# A nanobody against L-rhamnose mutarotase

The starting design is a nanobody that meets its target, L-rhamnose mutarotase from Pseudomonadota, mainly through its CDR2 and CDR3 loops.

Target sequence: MTRRFCFALDLHDDADLIARYKAWHAPGQVPGPIIRSIREADIQSMEIWQAHDRMFMIMEVGDAFAPDAKAAADAASEDVQAWERLMWEFQKPLPKARPGEKWVAMTRIFTLEEQP

Starting design: QVQLQESGGGLVQAGGSLRLSCAASGRTVSLIIMGWYRQAPGKEREFVATIYPGGITQYADSVKGRFTISRDNAKNTVYLQMNSLKPEDTAVYYCAASEHPTAIVANPDKQFDYWGQGTQVTVSS

The predicted pose of the binder on its target:
């Protein structure tokens, strides 16, 4: 059984910074510990989509995925912390994000399957 | 461990200005999330401003355009410049830090781990 999570986050609206952010996410460029942390959390797929300075992330997770446990493991990992500090050089919180919040969880407001 | 010490509070007339300082030790302020909160008597503590490692800032609507958060990396200090002060700004102001930011925050209300002792700001009519 898989669950879907969707998130929003912005980037600094600077062409060079956006290009460098995308380069960091090219195949093979994300540090191994980051990829392992994602897989160990039972995140089975993850994609980041971008339009201008706006981003959308979609994850499909398995039954073992626990957001609190992922957050705690990331907080305890210096490799993850270093990556997250680097990412903040490119990322911009959404206008209404809670203080310190990065990826803001989105609410599904429409699904075709629930229509008559 | 992060330790935070606020200073610069005091009494000021409405329309006046103050600059608060938050000296940090234990971590470099440019590498962590730093923020200011305030608490008026009988009220819940409320968000004022945040500065992120990349330099991006965030403000509560009530202070936007009047307050500016900044940092001085050489002094490992974060500032809150408060202009056009109003009696409603009267509160104890707290400096806060989040040492372990994560990409997906499980509880945004508990994001800040370290707090200063607070400095009183009183704005007279």
């Amino acid at each position: 059984m898989t669950r879907r999570f969707c998130f929003a986050l912005d980037l600094h609206d600077d062409a060079d910074l956006i290009a460098r952010y995308k380069a960091w996410h090219a195949p093979g460029q994300v540090p191994g510990p980051i990829i392992r942390s994602i897989r160990e959390a039972d995140i089975q797929s993850m994609e980041i989509w971008q339009a201008h300075d706006r981003m959308f992330m979609i994850m499909e997770v398995g039954d073992a995925f626990a957001p609190d446990a992922k957050a705690a493991a990331d907080a305890a990992s210096e490799d993850v912390q270093a990556w997250e500090r680097l990412m903040w050089e490119f990322q911009k919180p959404l206008p209404k994000a809670r203080p310190g919040e990065k990826w803001v969880a989105m609410t599904r407001i429409f699904t075709l399957e629930e229509q008559p | 461990q992060v330790q935070l010490q606020e200073s610069g509070g005091g009494l000021v007339q409405a329309g006046g200005s103050l600059r608060l300082s938050c000296a940090a030790s234990g971590r470099t302020v440019s590498l962590i999330i730093m923020g200011w909160y305030r608490q008026a008597p009988g009220k819940e503590r409320e968000f004022v401003a945040t500065i992120y490692p990349g330099g991006i800032t965030q403000y509560a609507d009530s202070v936007k355009g009047r307050f500016t958060i900044s940092r001085d990396n050489a002094k490992n200090t974060v500032y809150l410049q408060m202009n056009s002060l109003k009696p409603e700004d009267t509160a104890v102001y707290y400096c806060a830090a989040s040492e372990h930011p994560t990409a997906i925050v499980a509880n945004p209300d508990k994001q800040f781990d370290y707090w200063g002792q607070g400095t009183q700001v009183t704005v007279s009519s």

CDR2 lies against target Trp88 and Pro93. CDR3 reaches target strand residues Phe7, Met57 and Met59 and follows the loop containing Arg98 and Pro99, while CDR1 sits beside target Arg85. Numbering runs sequentially along each chain, with no antibody scheme.

All structures and outcomes here are computed predictions, and none is an experimental measurement. Each round makes substitutions in the reference, the best design so far, and compares the variant with it.

## CDR1, CDR2 and the target's loops

What happens with Leu31Tyr and Gln58Tyr together, when Leu31 in CDR1 rests on target Arg85 and Gln58 in CDR2 hydrogen-bonds to the backbone of target Ala97? Predicted binding is greatly reduced, and the start remains the reference. The variant cannot be placed reliably on the target. The rings may be too bulky, but neither substitution can be blamed alone.

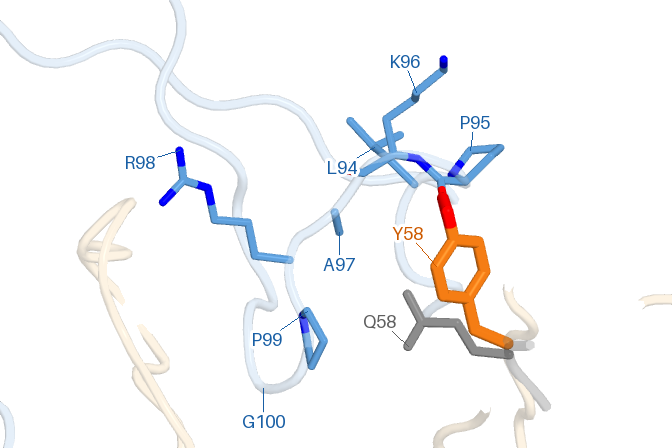
Binder Gln58Tyr beside target Leu94 to Gly100, with the old side chain gray, the new one orange and target residues blue. Dashes in these pictures mark polar contacts in a single prediction; some don't hold up in repeat predictions, and the text doesn't count them.

How does Asp109Ala fare in CDR3, where the aspartate forms a salt bridge with target Arg98? It scores below the reference and is dropped. No dependable pose emerges, though losing the charge pairing is a plausible cause.

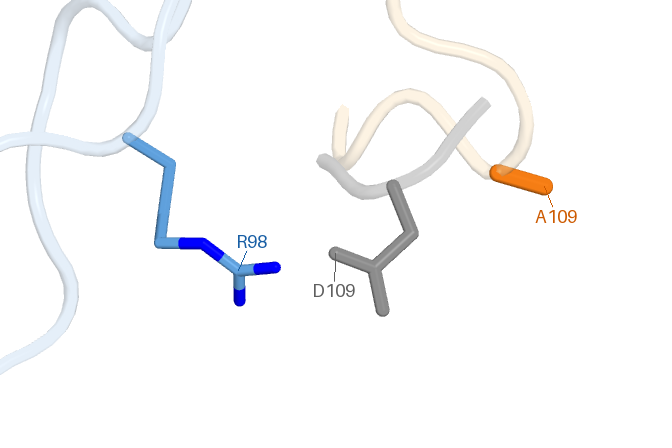
Binder Asp109Ala near target Arg98, with the variant laid onto the earlier pose.

Binder Ile56 in CDR2 lies against target His12, Lys92 and Pro93, so what does Ile56Ser do? Predicted binding is improved, and this variant becomes the reference. Serine keeps the Pro93 contact and hydrogen-bonds to His12, while binder Gln58 also settles against Pro93. A small hydroxyl group probably suits this partly polar patch better than a branched hydrocarbon.

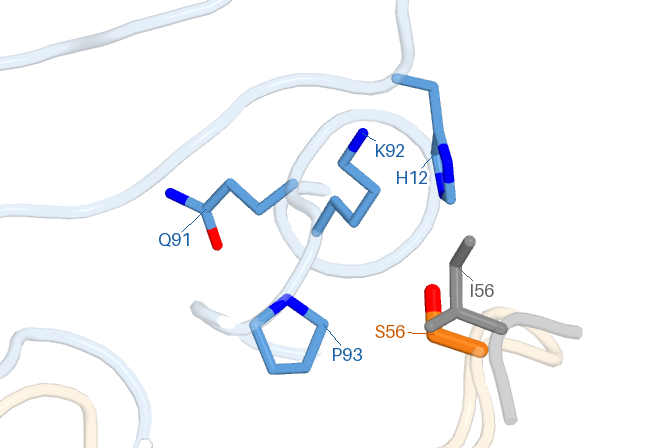
Binder Ile56Ser among target His12, Gln91, Lys92 and Pro93.

## Around target Gln81 and Pro99

What follows from Pro101Lys in CDR3, where the proline's backbone hydrogen-bonds to target Gln81? The variant comes out behind in the prediction and is set aside. Lysine only grazes target Glu84. Binder His100 takes over the Gln81 bond, and binder Ala103 loses its backbone pairing with target Trp103. The loop seems to shift without gaining a salt bridge in return.

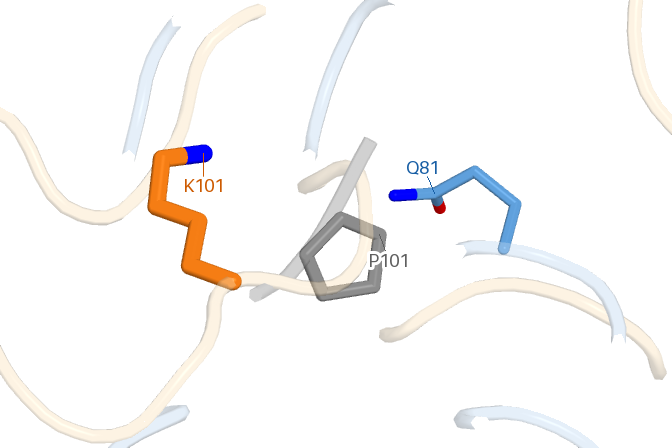
Binder Pro101Lys beside target Gln81.

Binder Thr50 in CDR2 only brushes target Pro99, so how does Thr50Met compare? Predicted binding is reduced, and threonine stays. Methionine lies against target Pro99 and Gly100, but binder Gln58 leaves target Pro93. The longer side chain may gain its contacts by displacing its neighbours.

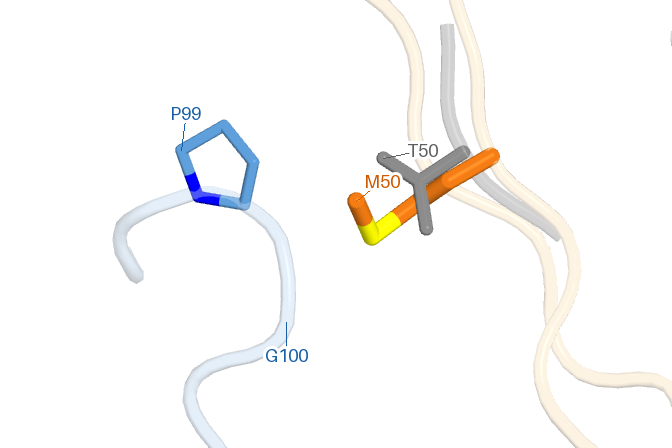
Binder Thr50Met beside target Pro99 and Gly100.

What about Ile33Asn with Thr102Ser, given that Ile33 in CDR1 touches target Trp88 and Thr102 in CDR3 touches target Asp74 and Ala75? The pair scores below the reference and is not kept. Both new side chains make only glancing contact. Lost nonpolar packing is a likely reason, although the share of each substitution is unknown.

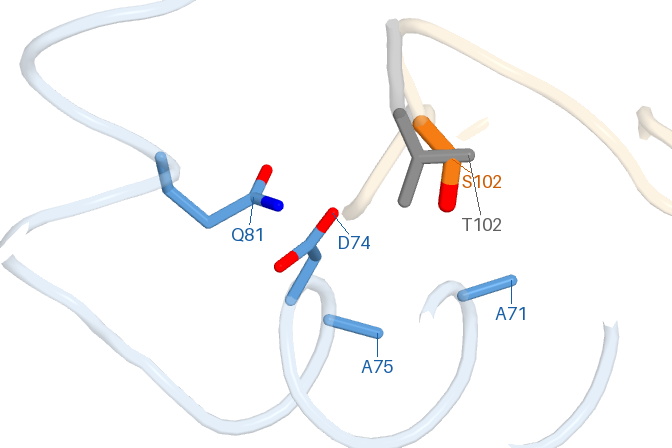
Binder Thr102Ser near target Ala71, Asp74, Ala75 and Gln81.

How does the design respond to Phe112Lys in CDR3, where the ring rests on target Pro99? It comes out far behind in the prediction, so phenylalanine stays. The variant has no trustworthy placement. Aromatic rings pack well against proline, and a flexible, charged chain probably cannot supply that surface.

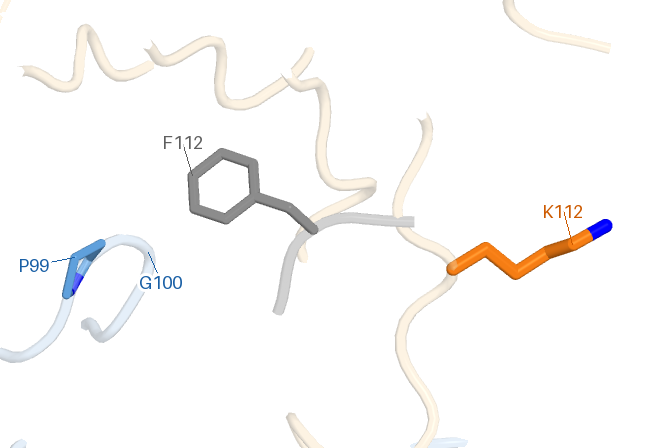
Binder Phe112Lys near target Pro99 and Gly100, with the variant laid onto the earlier pose.

## Target His12 and the Trp88 helix

What do Leu31Ala and Gly55Tyr do together, when binder Leu31 now only skims target Arg85 and Gly55 in CDR2 has no lasting contact? The variant scores above the reference and replaces it, carrying both substitutions forward. Ala31 still skims Arg85, while Tyr55 lies against target His12 and Glu89. Binder Ser56 adds a hydrogen bond to the backbone of target Gln91. The new ring is a plausible contributor, but this round does not isolate it.

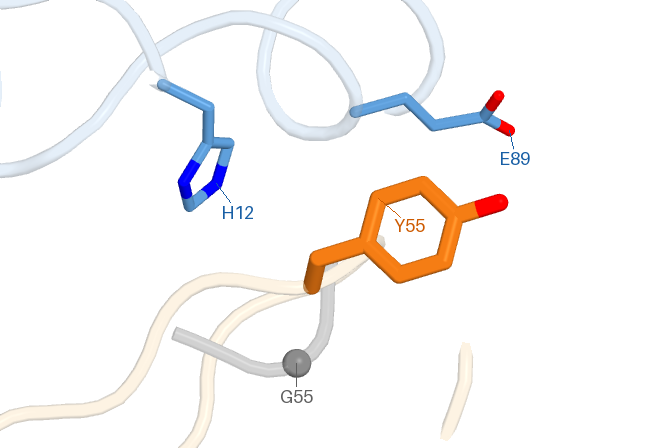
Binder Gly55Tyr beside target His12 and Glu89.

Does Ala31Glu matter, where the CDR1 alanine scarcely reaches target Arg85? Predicted binding is essentially unchanged, and alanine stays. Glutamate rests against Arg85 with no salt bridge evident. Any attraction may be offset by the cost of drawing charged groups out of water.

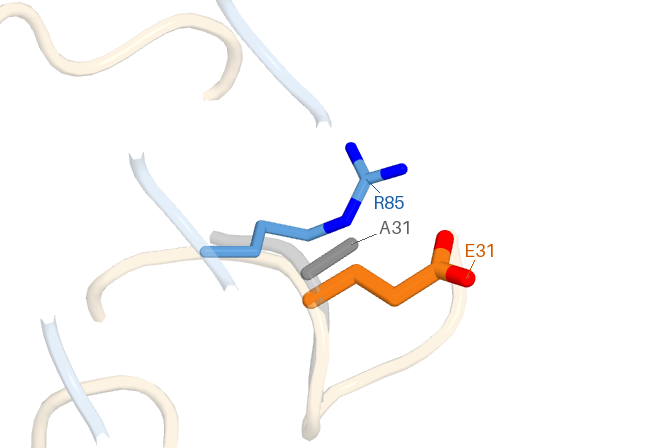
Binder Ala31Glu beside target Arg85.

Binder Tyr55 covers target His12 and Glu89, and binder Asp109 pairs with target Arg98, so what comes of Tyr55Asp with Asp109Val? Predicted binding is sharply reduced, and both are discarded. Asp55 holds no steady contact, Val109 hardly reaches Arg98, and binder Ser56 loses its hydrogen bonds to target His12 and Gln91. The missing ring, the missing salt bridge and repulsion from Glu89 could all contribute.

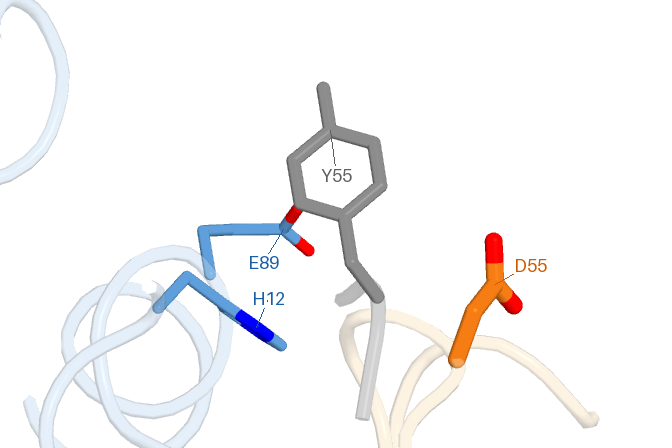
Binder Tyr55Asp near target His12 and Glu89.

What is the effect of Tyr52Val in CDR2, where tyrosine contacts target Trp88, Pro93 and Gly100 and hydrogen-bonds to the Gly100 backbone? The variant scores far below the reference, which stands. Valine retains only the Trp88 contact. It probably lacks the reach and the hydroxyl to link helix and loop, and new hydrogen bonds from binder Gln58 do not make up the difference.

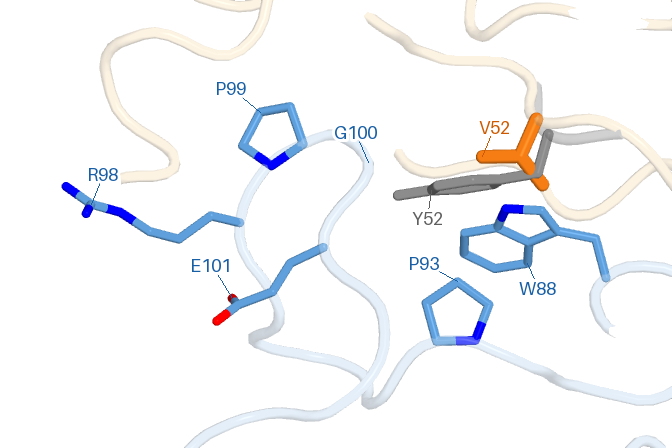
Binder Tyr52Val among target Trp88, Pro93 and Arg98 to Glu101.

## The middle of CDR3

How does Ala103Tyr fare, where the binder alanine pairs backbone to backbone with target Trp103? It comes out far behind in the prediction and is dropped. Tyrosine rests on target Ala71, the pairing disappears, and binder Pro101 loses its bond to target Gln81. The large ring probably pushes the loop out of position.

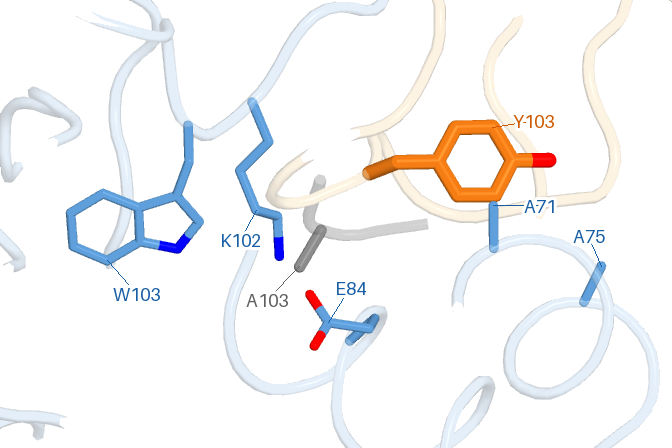
Binder Ala103Tyr among target Ala71, Ala75, Glu84, Lys102 and Trp103.

What does Pro101Leu do at the binder position whose backbone bonds to target Gln81? The variant comes out ahead in the prediction and becomes the reference. Leucine preserves that bond and nestles against target Glu84, Arg85 and Trp88, although binder Thr102 leaves target Asp74 and Ala75. Since lysine fares worse here, the gain probably reflects nonpolar packing along the helix more than the removal of proline.

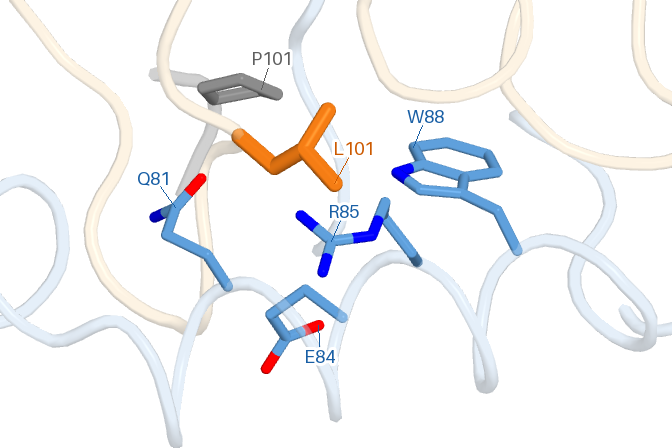
Binder Pro101Leu beside target Gln81, Glu84, Arg85 and Trp88.

Binder Thr102 now hydrogen-bonds to the backbone of target Gly100, and binder Ile104 sits on target Phe7 and Met59, so what about Thr102Gln with Ile104Leu? The pair scores about level with the reference and is not adopted. Gln102 makes only faint contacts, while Leu104 keeps the strand contacts and adds target Trp103. Both substitutions may be tolerated, or their effects may cancel.

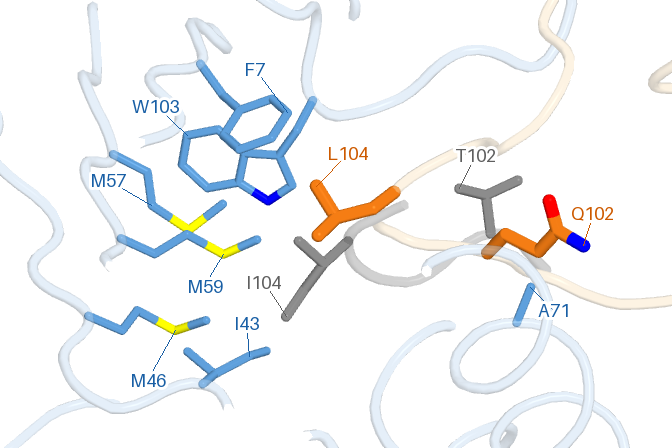
Binder Ile104Leu and Thr102Gln near target Phe7, Met57, Met59, Ala71 and Trp103.

## Target Trp88, the nearby loops and the strands

What happens with Pro53Leu in CDR2, where proline lies on target Trp88? Predicted binding is greatly reduced, and proline stays. Leucine touches target Arg85 and Trp88, but binder Ser56 loses its bond to target Gln91 and binder Gln58 leaves target Pro93. Proline's rigidity may hold CDR2 in the shape those contacts need.

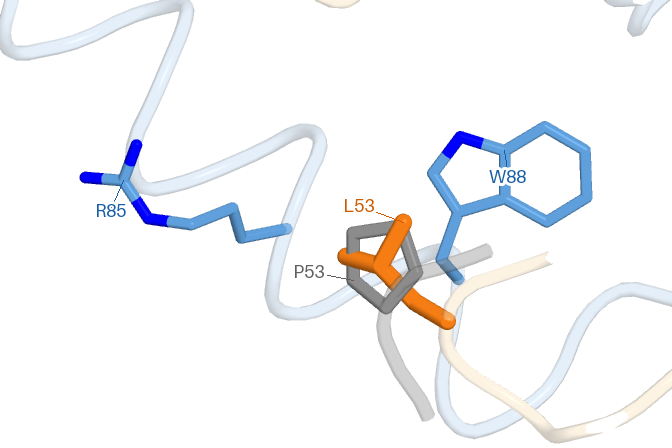
Binder Pro53Leu beside target Arg85 and Trp88.

Binder Ile33 now only brushes target Gly100, so how does Ile33Ser compare? It scores below the reference and is set aside. Serine makes no persistent contact, but so small a loss hardly explains the result. As the asparagine variant also falls behind, isoleucine may help support the binder's own loops.

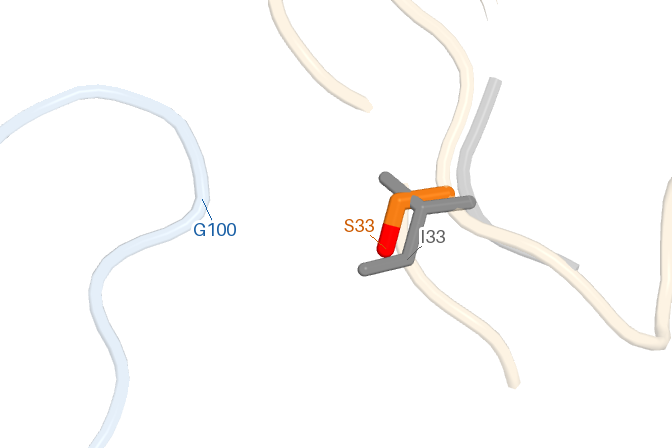
Binder Ile33Ser near target Gly100.

What follows from Ile104Phe, where the CDR3 isoleucine contacts target Phe7 and Met59? Predicted binding is about the same, and isoleucine is retained. The ring keeps those contacts and adds target Met57 and Trp103. This patch appears to accept various hydrophobic side chains without rewarding extra size.

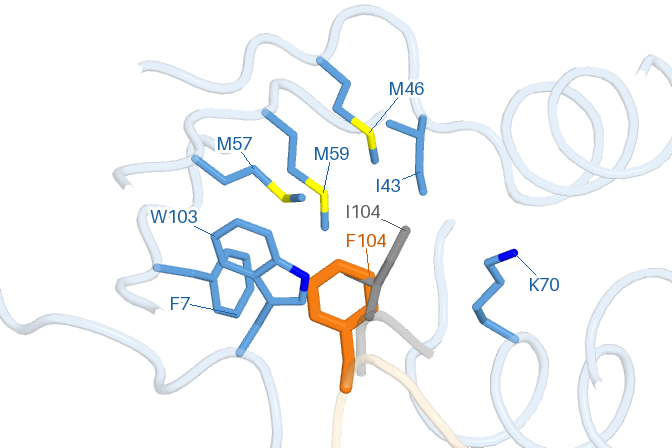
Binder Ile104Phe among target Phe7, Ile43, Met46, Met57, Met59, Lys70 and Trp103.

How do Gly54Asp and Thr57Ile fare in CDR2, where glycine lightly touches target Trp88 and Glu89 and threonine skims target Pro93? They come out far behind in the prediction, and the reference stands. Asp54 meets target Trp88 and hydrogen-bonds to target His12, while Ile57 has no stable contact. Binder Ser56 loses its bonds to target His12 and Gln91. CDR2 probably rearranges, and either substitution could be responsible.

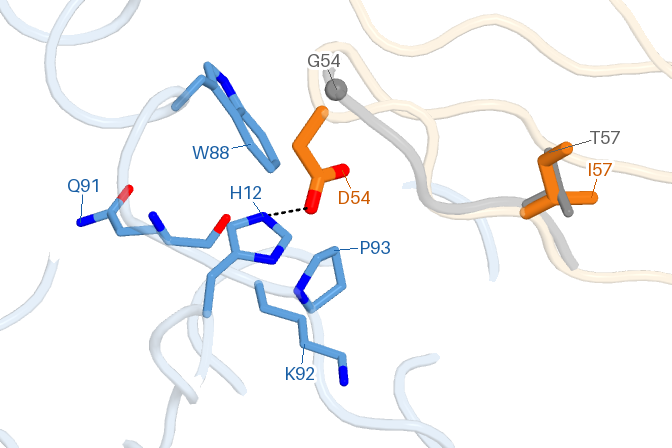
Binder Gly54Asp and Thr57Ile near target His12, Trp88 and Gln91 to Pro93, with the old binder laid onto the new pose.

## The whole interface

The best design in the series carries Leu31Ala, Gly55Tyr, Ile56Ser and Pro101Leu. It scores far above the start, and its interface is modelled with confidence.

Final design: QVQLQESGGGLVQAGGSLRLSCAASGRTVSAIIMGWYRQAPGKEREFVATIYPGYSTQYADSVKGRFTISRDNAKNTVYLQMNSLKPEDTAVYYCAASEHLTAIVANPDKQFDYWGQGTQVTVSS

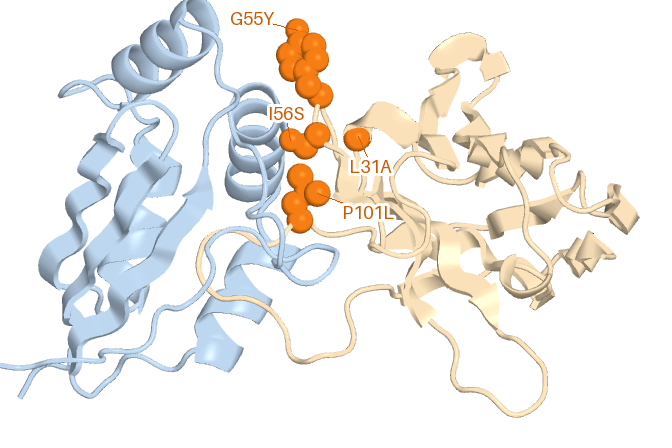
The final complex, with the target pale blue, the binder pale orange and side chains that differ from the start as orange spheres.

The predictions favor a CDR2 fitted closely to target His12, Trp88 and Pro93. That means tyrosine at binder position 52, proline at 53 and a small hydrogen-bonding side chain at 56. Tyrosine at 55 also appears useful, though it is never varied alone.

In CDR3, they favor leucine at 101 against the target helix, a small residue at 103, a hydrophobic one at 104 and an aromatic ring at 112 on target Pro99. Binder Ile33 and Asp109 are worth keeping, although neither shows a firm target contact in the final model. Binder position 31 accepts alanine or glutamate about equally.

The predictions disfavor lysine at binder positions 101 and 112, and added bulk at 50, 53 and 103. Several variants gain a local contact yet fall behind as neighbouring contacts disappear, so new packing looks most useful when the surrounding hydrogen bonds survive.